Side-chain changes in a nanobody against a phage tail assembly chaperone

The target is phage tail assembly chaperone G from Jeotgalibacillus aurantiacus: MEITLQVIDEQNEVEEKHFSVPFVPASTMLAYFEIEEKIENKKQLKPSEIKLYVDLIVKTFRNQFTAEEFFDGVPSHQLMGVITEFILSINKDPYADKKGEPSGERQKTVN

The starting binder is a nanobody (VHH) of 113 residues: DVQLQASGGGSVQAGGSLRLSCVASQNLSGLTLLGWYRQVPGSQRERVALIFFGYINYAGSVEGRFTISRDNAKNSIYLQMNNLKPEDSAVYYCRAQSRGGYWGQGTQVTVSS

The predicted pose of the binder on its target:
């Protein structure tokens, strides 16, 4: 699982910082379930609820960045897309891990 | 547990339209990330469309032709498919990604040239 943040350096230039984790821990899945229970039956997310997902991202990435660094490092039009892809990564496609398939999603997802 | 049932498939000539429906066995308002996938025999399922509150994403091959929507009052999500092409022929599945991911049974779409 990978996330890229846009960071402005001292020269006012944009640098991409790449972060990765080797796997999604079960604790992330349990926390995701708790978030979903809190927002159940909502039609629209509040900023505080969006932050719940971002705090889970930060924790899953083992505090390699803060929530502030995340919000400042993600272009505004990409925020919901980044959150959505994170949610999808918690529940990997069960068809990608078929028995005896050494090349499941490897060629499509390796970068 | 949520059970999903997709329907509305069928045979249509190229350029035609179909509307797929997916009905949940339980209240959809508790399901936040919903989507449509399709599969051609011998291939992996591919993502067609997602809806997550106000966020919608389409596969490039269907953008501008397909529209995902949801109706919580009817416990349903929909895929409106316009200007269908033979390469759109597949079994279509709905998925609810909340709390562990749930799949519907598929509905066949066949587009003849």
């Amino acid at each position: 699982m990978e996330i890229t943040l846009q960071v402005i350096d001292e020269q006012n230039e944009v640098e991409e910082k790449h972060f990765s984790v080797p796997f999604v821990p079960a604790s992330t899945m349990l926390a995701y379930f708790e978030i979903e229970e809190k927002i159940e039956n909502k039609k629209q997310l509040k900023p505080s609820e969006i932050k719940l997902y971002v705090d889970l991202i930060v924790k899953t990435f083992r505090n390699q960045f803060t929530a502030e660094e995340f919000f400042d490092g993600v272009p505004s039009h990409q925020l919901m897309g980044v959150i959505t892809e994170f949610i999808l990564s918690i529940n990997k496609d069960p068809y990608a891990d078929k028995k005896g398939e050494p090349s499941g999603e490897r060629q499509k997802t390796v970068n | 547990d949520v059970q999903l049932q997709a329907s509305g498939g069928g045979s249509v000539q190229a350029g035609g339209s179909l509307r797929l429906s997916c009905v949940a066995s339980q209240n959809l308002s508790g399901l936040t990330l919903l989507g449509w996938y399709r599969q051609v025999p011998g291939s992996q399922r591919e993502r067609v469309a997602l809806i997550f509150f106000g966020y919608i994403n389409y596969a490039g091959s269907v953008e501008g032709r397909f529209t995902i929507s949801r109706d919580n009052a009817k416990n349903s999500i929909y895929l409106q498919m316009n200007n269908l092409k033979p390469e759109d022929s597949a079994v279509y599945y709905c998925r609810a990604q909340s709390r562990g991911g749930y799949w519907g049974q598929g509905t066949q779409v066949t587009v003849s040239s």

Numbering is sequential along each chain rather than by an antibody scheme. All structures are predictions, and each outcome comes from comparing modelled interfaces, not from measurement.

The site spans helices and loops of the target. One helical stretch carries Tyr32, Phe33, Glu36 and Ile39, and runs into a loop from Glu40 to Leu45. Another carries Met80, Thr84, Glu85, Ile87 and Leu88, followed by Asn91. The nanobody meets this mix of nonpolar and charged surface with its three binding loops, CDR1, CDR2 and CDR3. Each candidate is built on the current lead, initially the starting binder, and compared with it.

Candidate 1. With tyrosine in place of Gln97 in CDR3, the ranking is essentially unchanged. Either side chain rests against target Leu88, so the ring finds no new partner. The binder moves, and its Arg99 loses a salt bridge to target Glu40. The starting binder remains the lead.

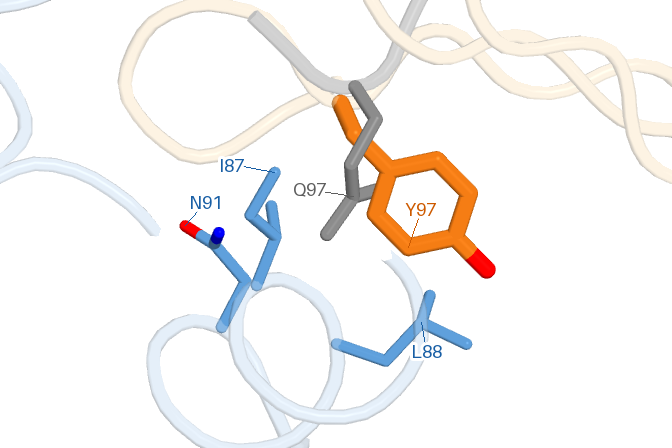
Tyrosine in place of Gln97 near target Ile87, Leu88 and Asn91, with the old side chain gray, the new one orange and the target's residues blue. The close-ups each come from a single predicted structure, whose polar contacts are dashed; the text counts only contacts that most of the models share.

Candidate 2. Lysine in place of Arg99 in CDR3 has no clear predicted effect and is not kept. Lysine preserves the positive charge and the contact with target Phe33, but not the salt bridge to target Glu40. That bridge appears to matter little in this pose.

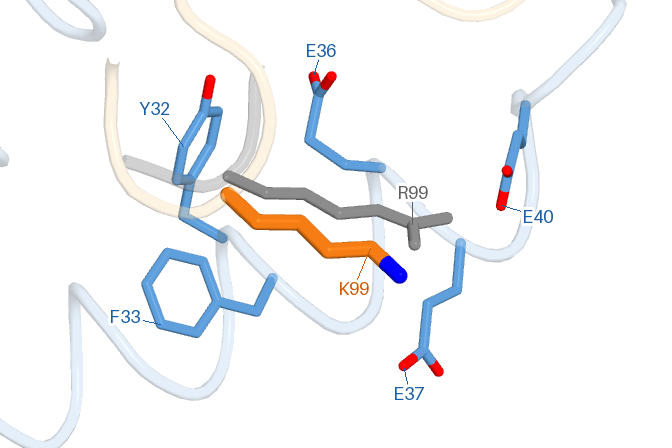
Lysine in place of Arg99, with target Phe33, Glu36, Glu37 and Glu40.

Candidate 3. Serine in place of Leu31 in CDR1 ranks better. The leucine has no stable partner, whereas serine lies against target Ile39 and hydrogen-bonds to the backbone of target Glu40. A small polar group plausibly suits this helix end. The binder also resettles, bringing CDR3 to target Glu37 and Asn91 while binder Thr32 leaves target Glu36, so the benefit may be partly indirect. This becomes the current lead.

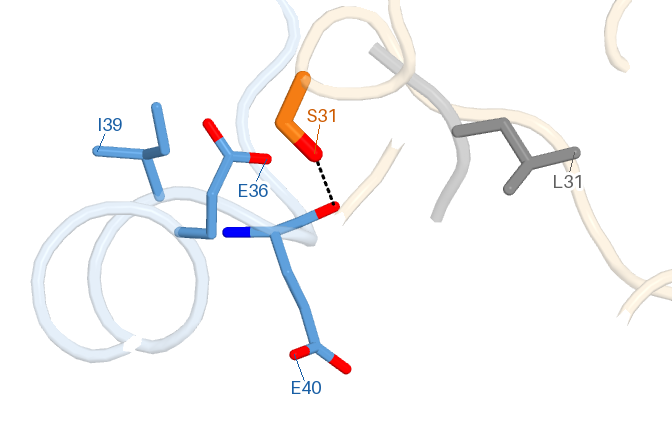
Serine in place of Leu31 beside target Glu36, Ile39 and Glu40, with the old binder superimposed on the new pose.

Candidate 4. For leucine in place of Phe52 in CDR2, the predicted effect is strongly negative. The phenylalanine sits against target Tyr53, Met80 and Ile87, a largely nonpolar patch. With leucine the binder cannot be placed reliably, so no new contacts can be described. Hydrophobicity alone seems insufficient without the ring's size and shape, and Phe52 stays.

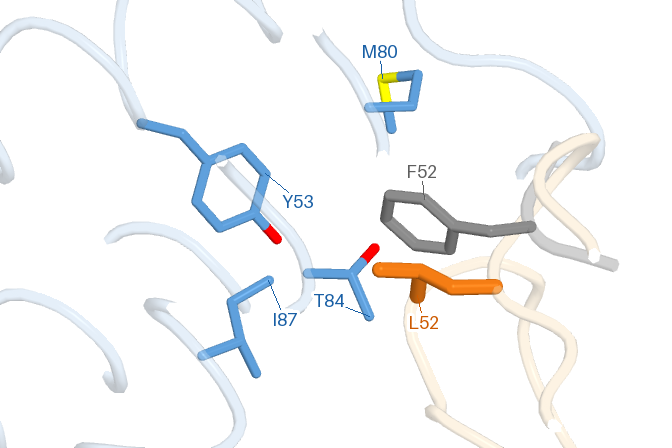
Leucine in place of Phe52, with target Tyr53, Met80, Thr84 and Ile87.

Candidate 5. Leucine in place of Phe53, also in CDR2, ranks far worse. The ring lies across target Ile39 and the loop from Lys42 to Leu45. In a displaced pose, leucine reaches only Lys43 and Leu45 of that stretch. A broad, flat side chain probably covers the loop better, and Phe53 is retained.

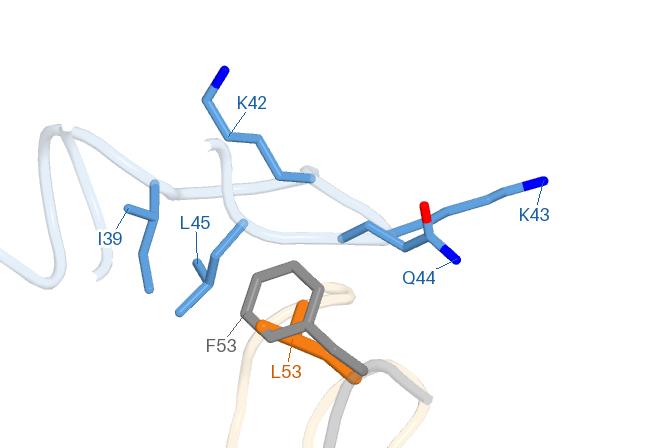
Leucine in place of Phe53, with target Ile39 and Lys42 to Leu45.

Candidate 6. Serine in place of Gly30 in CDR1 comes with glutamate in place of Asn57 in CDR2, and the predicted effect is positive. Glycine only grazes target Lys42, while serine settles against target Lys43. The asparagine has no lasting contact, and the glutamate lands near target Glu85, where like charges should repel. The binder adjusts so that its Phe52 reaches target Thr84. Neither change can be credited separately, and both enter the lead.

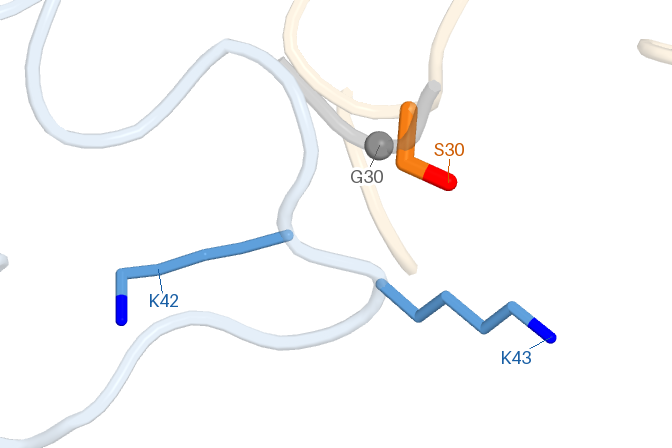
Serine in place of Gly30, with target Lys42 and Lys43.

Candidate 7. Tyrosine in place of Gln97, tried on this newer lead, ranks worse. Here the glutamine hydrogen-bonds to the backbone of target Ile87 and touches target Asn91. Tyrosine trades these for contact with target Leu88 and a backbone hydrogen bond to target Tyr32, while binder Ser30, Phe52 and Ser98 each lose an interaction. The ring seems poorly accommodated in this setting and is dropped.

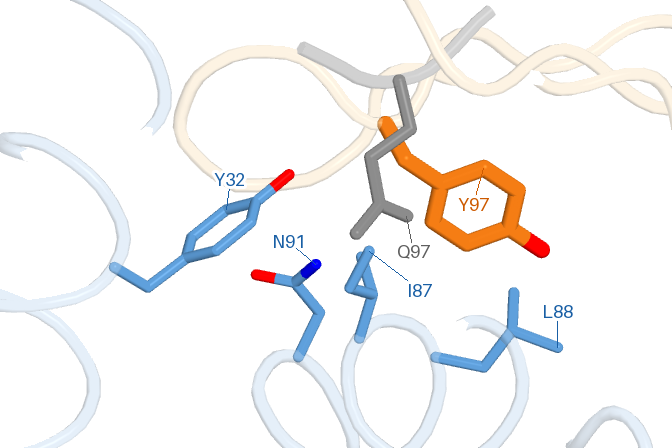
Tyrosine in place of Gln97, with target Tyr32, Ile87, Leu88 and Asn91.

Candidate 8. Aspartate in place of Tyr55 in CDR2 has a large negative predicted effect. Tyrosine covers target Met80, Gly81 and Thr84, but aspartate touches only Met80, and binder Phe52 loses target Thr84 too. Glycine leaves an open patch on a helix, which a ring can probably cover better than a short, charged group. The lead keeps Tyr55.

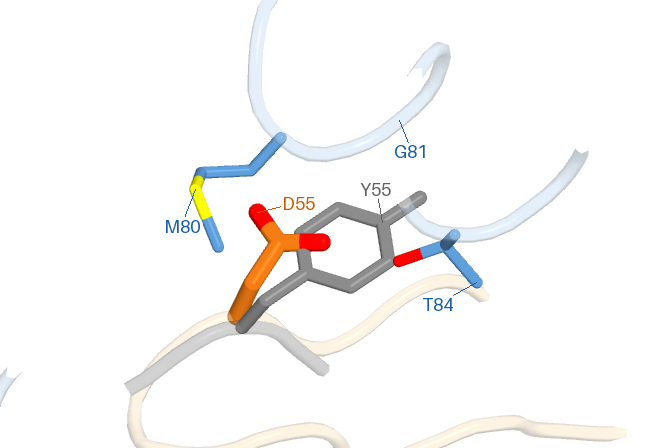
Aspartate in place of Tyr55, with target Met80, Gly81 and Thr84.

Candidate 9. Methionine in place of Arg95, at the base of CDR3, ranks level with the lead and is not adopted. Arginine hydrogen-bonds to the backbone of target Asn91, whereas methionine merely brushes target Leu88 as the binder repositions. Neither that bond nor the charge looks essential.

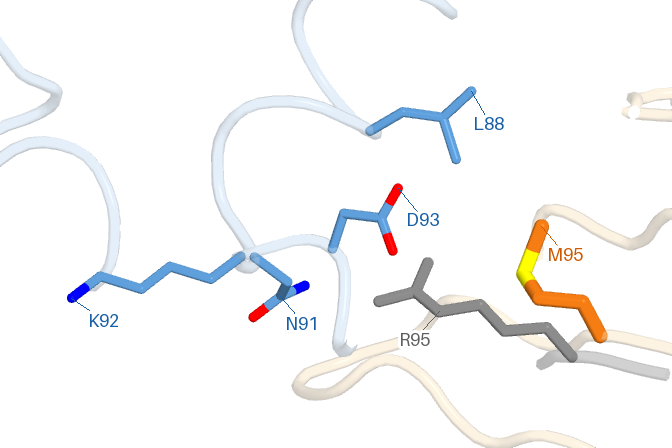
Methionine in place of Arg95, with target Leu88 and Asn91 to Asp93.

Candidate 10. With histidine in place of Tyr55, the design ranks worse. The smaller, more polar ring keeps target Met80 but misses Gly81 and Thr84. The binder moves and forms other contacts, including a salt bridge from its Arg99 to target Glu36, but these apparently do not repay the lost coverage. Tyr55 stays.

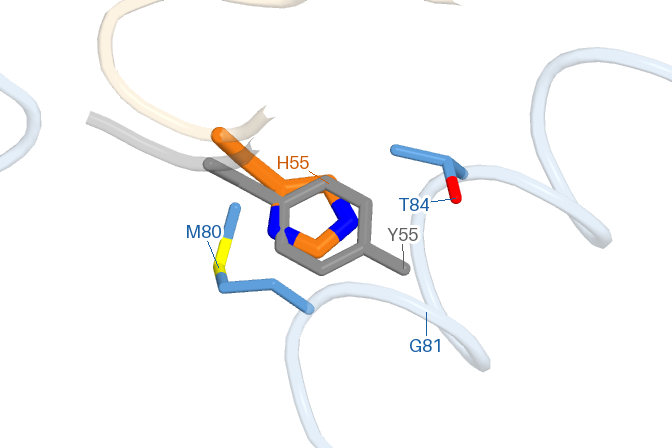
Histidine in place of Tyr55, with target Met80, Gly81 and Thr84.

Candidate 11. Tyrosine in place of Gln97 and glutamine in place of Gly101, both in CDR3, together have a neutral predicted effect. Tyrosine again exchanges target Ile87 and Asn91 for Leu88. Gly101 skims target Asn91, and its replacement finds no steady partner in the altered pose. The contacts do not explain why the pair fares better than tyrosine alone. The lead is unchanged.

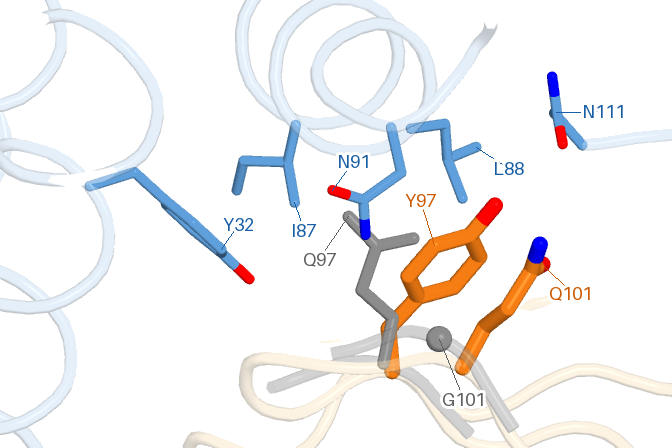
Tyrosine in place of Gln97 and glutamine in place of Gly101, with target Tyr32, Ile87, Leu88 and Asn91.

Candidate 12. For lysine in place of Arg95, the predicted effect is negative, so Arg95 stays. Lysine loses the hydrogen bond to target Asn91 and gains nothing. Methionine lacks that bond too, at no evident cost, so the cause may lie elsewhere: here the binder shifts and its Ser98 loses a backbone hydrogen bond to target Tyr32.

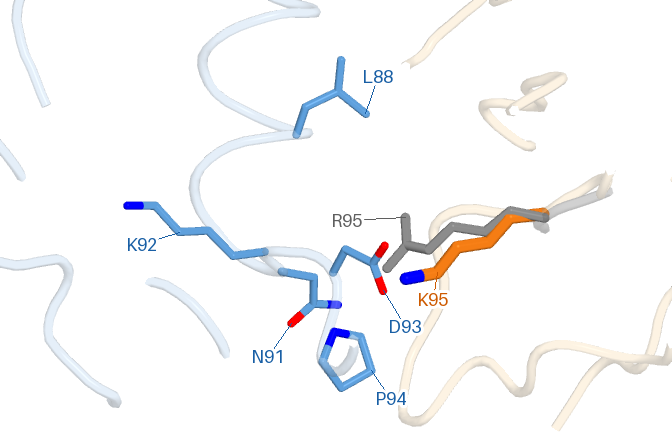
Lysine in place of Arg95, with target Leu88 and Asn91 to Pro94.

Candidate 13. Glycine in place of Ser31 ranks worse and is discarded. Serine fits against target Ile39 and Glu40, while glycine makes only glancing contact with target Lys42. As the binder moves, CDR3 loses hydrogen bonds to target Ile87 and Tyr32. With leucine also inferior, this position seems to suit a small side chain rather than a bulky one or none.

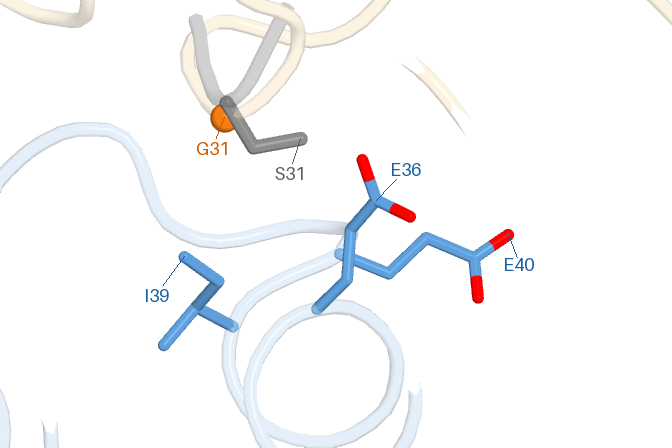
Glycine in place of Ser31, with target Glu36, Ile39 and Glu40.

Candidate 14. This candidate has tyrosine in place of Ser30 and isoleucine in place of Leu33 in CDR1, plus tyrosine in place of Gln97, and it ranks better. The CDR1 positions keep their partners: target Lys43 for position 30, and target Thr84, Ile87 and Leu88 for position 33. In a shifted pose, Tyr97 now nestles among target Tyr32, Ile87 and Leu88 and hydrogen-bonds to target Asn91, although CDR2 loses contact with target Thr84. The CDR1 changes may help the ring fit, but no change is isolated here. All three are carried forward.

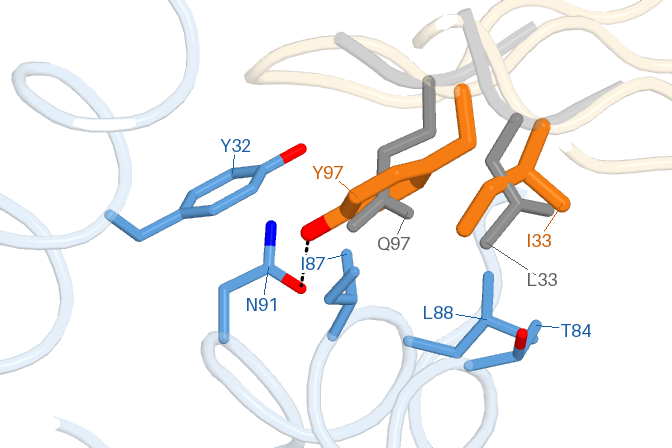
Tyrosine in place of Gln97 and isoleucine in place of Leu33, with target Tyr32, Thr84, Ile87, Leu88 and Asn91.

Candidate 15. Leucine in place of Tyr55 with histidine in place of Arg95 gives a negative predicted effect. Leucine holds target Met80 but loses Gly81, and histidine gives up the arginine's faint contacts with target Leu88 and Gly104. The result agrees with the other replacements of Tyr55, though either change could be responsible. Neither is kept.

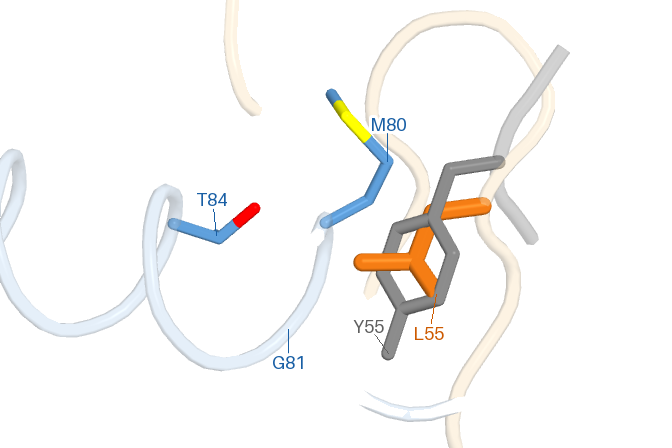
Leucine in place of Tyr55, with target Met80, Gly81 and Thr84.

Candidate 16. Glutamine in place of Gly101, now on its own, ranks better. Glycine has no stable contact in this lead, while glutamine is long enough to hydrogen-bond to the backbone of target Asn91. The backbone hydrogen bond to target Tyr32 also passes from binder Arg99 to Ser98. Since glutamine finds no partner in candidate 11, its value probably depends on how CDR3 is seated. This becomes the current lead.

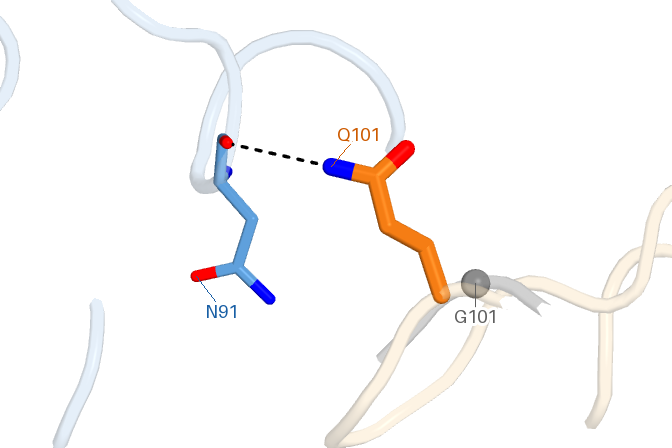
Glutamine in place of Gly101, with target Asn91.

Candidate 17. With isoleucine in place of Tyr97 and tyrosine in place of Arg99, the predicted effect is negative. Isoleucine retains target Asn91 but loses Tyr32, Ile87, Leu88 and the tyrosine's hydrogen bonds. Tyr99 keeps target Phe33 and Glu36, adds Glu37, and replaces the salt bridge to Glu40 with a hydrogen bond. The binder moves, gaining framework contacts as its Ile33 leaves target Thr84 and Leu88. Lost nonpolar packing is a plausible cause, but the two changes cannot be separated, and both are dropped.

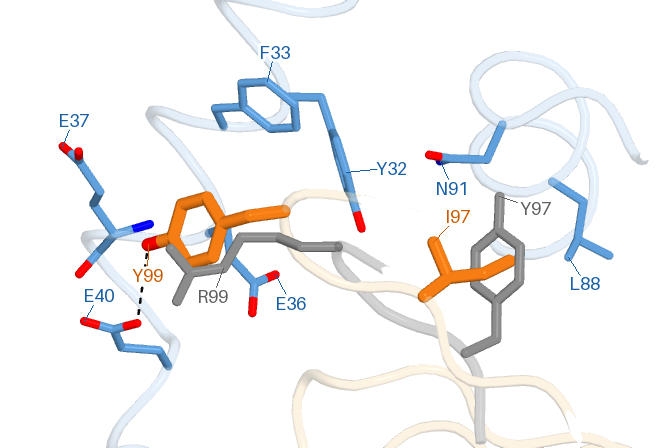
Isoleucine in place of Tyr97 and tyrosine in place of Arg99, with target Tyr32, Phe33, Glu36, Glu37, Glu40, Leu88 and Asn91.

Candidate 18. Glutamate in place of Phe53 ranks far worse and is not kept. It stays by target Gln44 and Leu45, hydrogen-bonding to the latter's backbone, but loses target Ile39, Lys42 and Lys43. No salt bridge forms with those lysines, and binder Ser29 loses its hydrogen bond to target Glu40 as the pose changes. As with leucine, the ring's coverage seems to be what is missing.

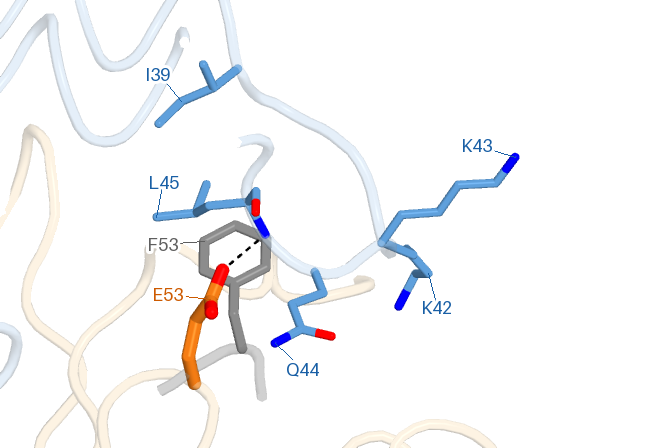
Glutamate in place of Phe53, with target Ile39 and Lys42 to Leu45.

The best design overall is candidate 16, which ranks far better than the start and has a confidently predicted interface. It differs from the start by Tyr30, Ser31, Ile33, Glu57, Tyr97 and Gln101.

Its sequence is: DVQLQASGGGSVQAGGSLRLSCVASQNLSYSTILGWYRQVPGSQRERVALIFFGYIEYAGSVEGRFTISRDNAKNSIYLQMNNLKPEDSAVYYCRAYSRGQYWGQGTQVTVSS

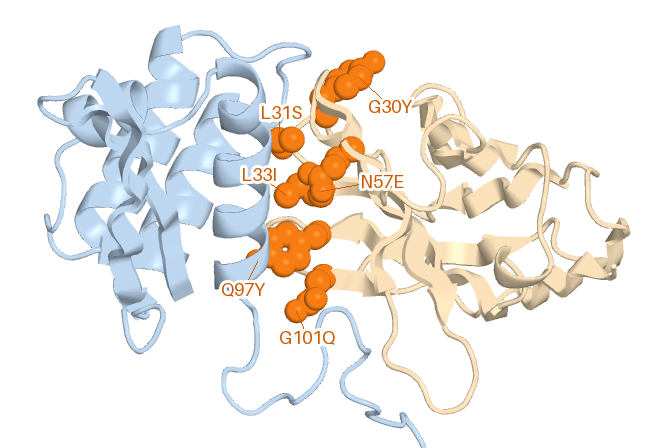
The final complex, with the target pale blue, the binder pale orange and the side chains that differ from the start as orange spheres.

Against this target, the predictions favor aromatic rings in CDR2 above all: binder Phe52 against target Tyr53, Met80 and Ile87, binder Phe53 across target Ile39 and the following loop, and binder Tyr55 over target Met80 and Gly81. In CDR1 they favor serine at position 31, beside target Glu36 and Ile39, and accept leucine or isoleucine at position 33, against target Thr84, Ile87 and Leu88.

In CDR3 the predictions favor hydrogen bonds around target Asn91, supplied by binder Tyr97 and Gln101, but that pairing comes out ahead only in the design carrying Tyr30 and Ile33. Binder position 99 accepts arginine or lysine beside target Phe33, and position 95 tolerates methionine better than lysine. The changes to avoid are smaller or charged replacements for the CDR2 rings, and leucine or glycine at position 31.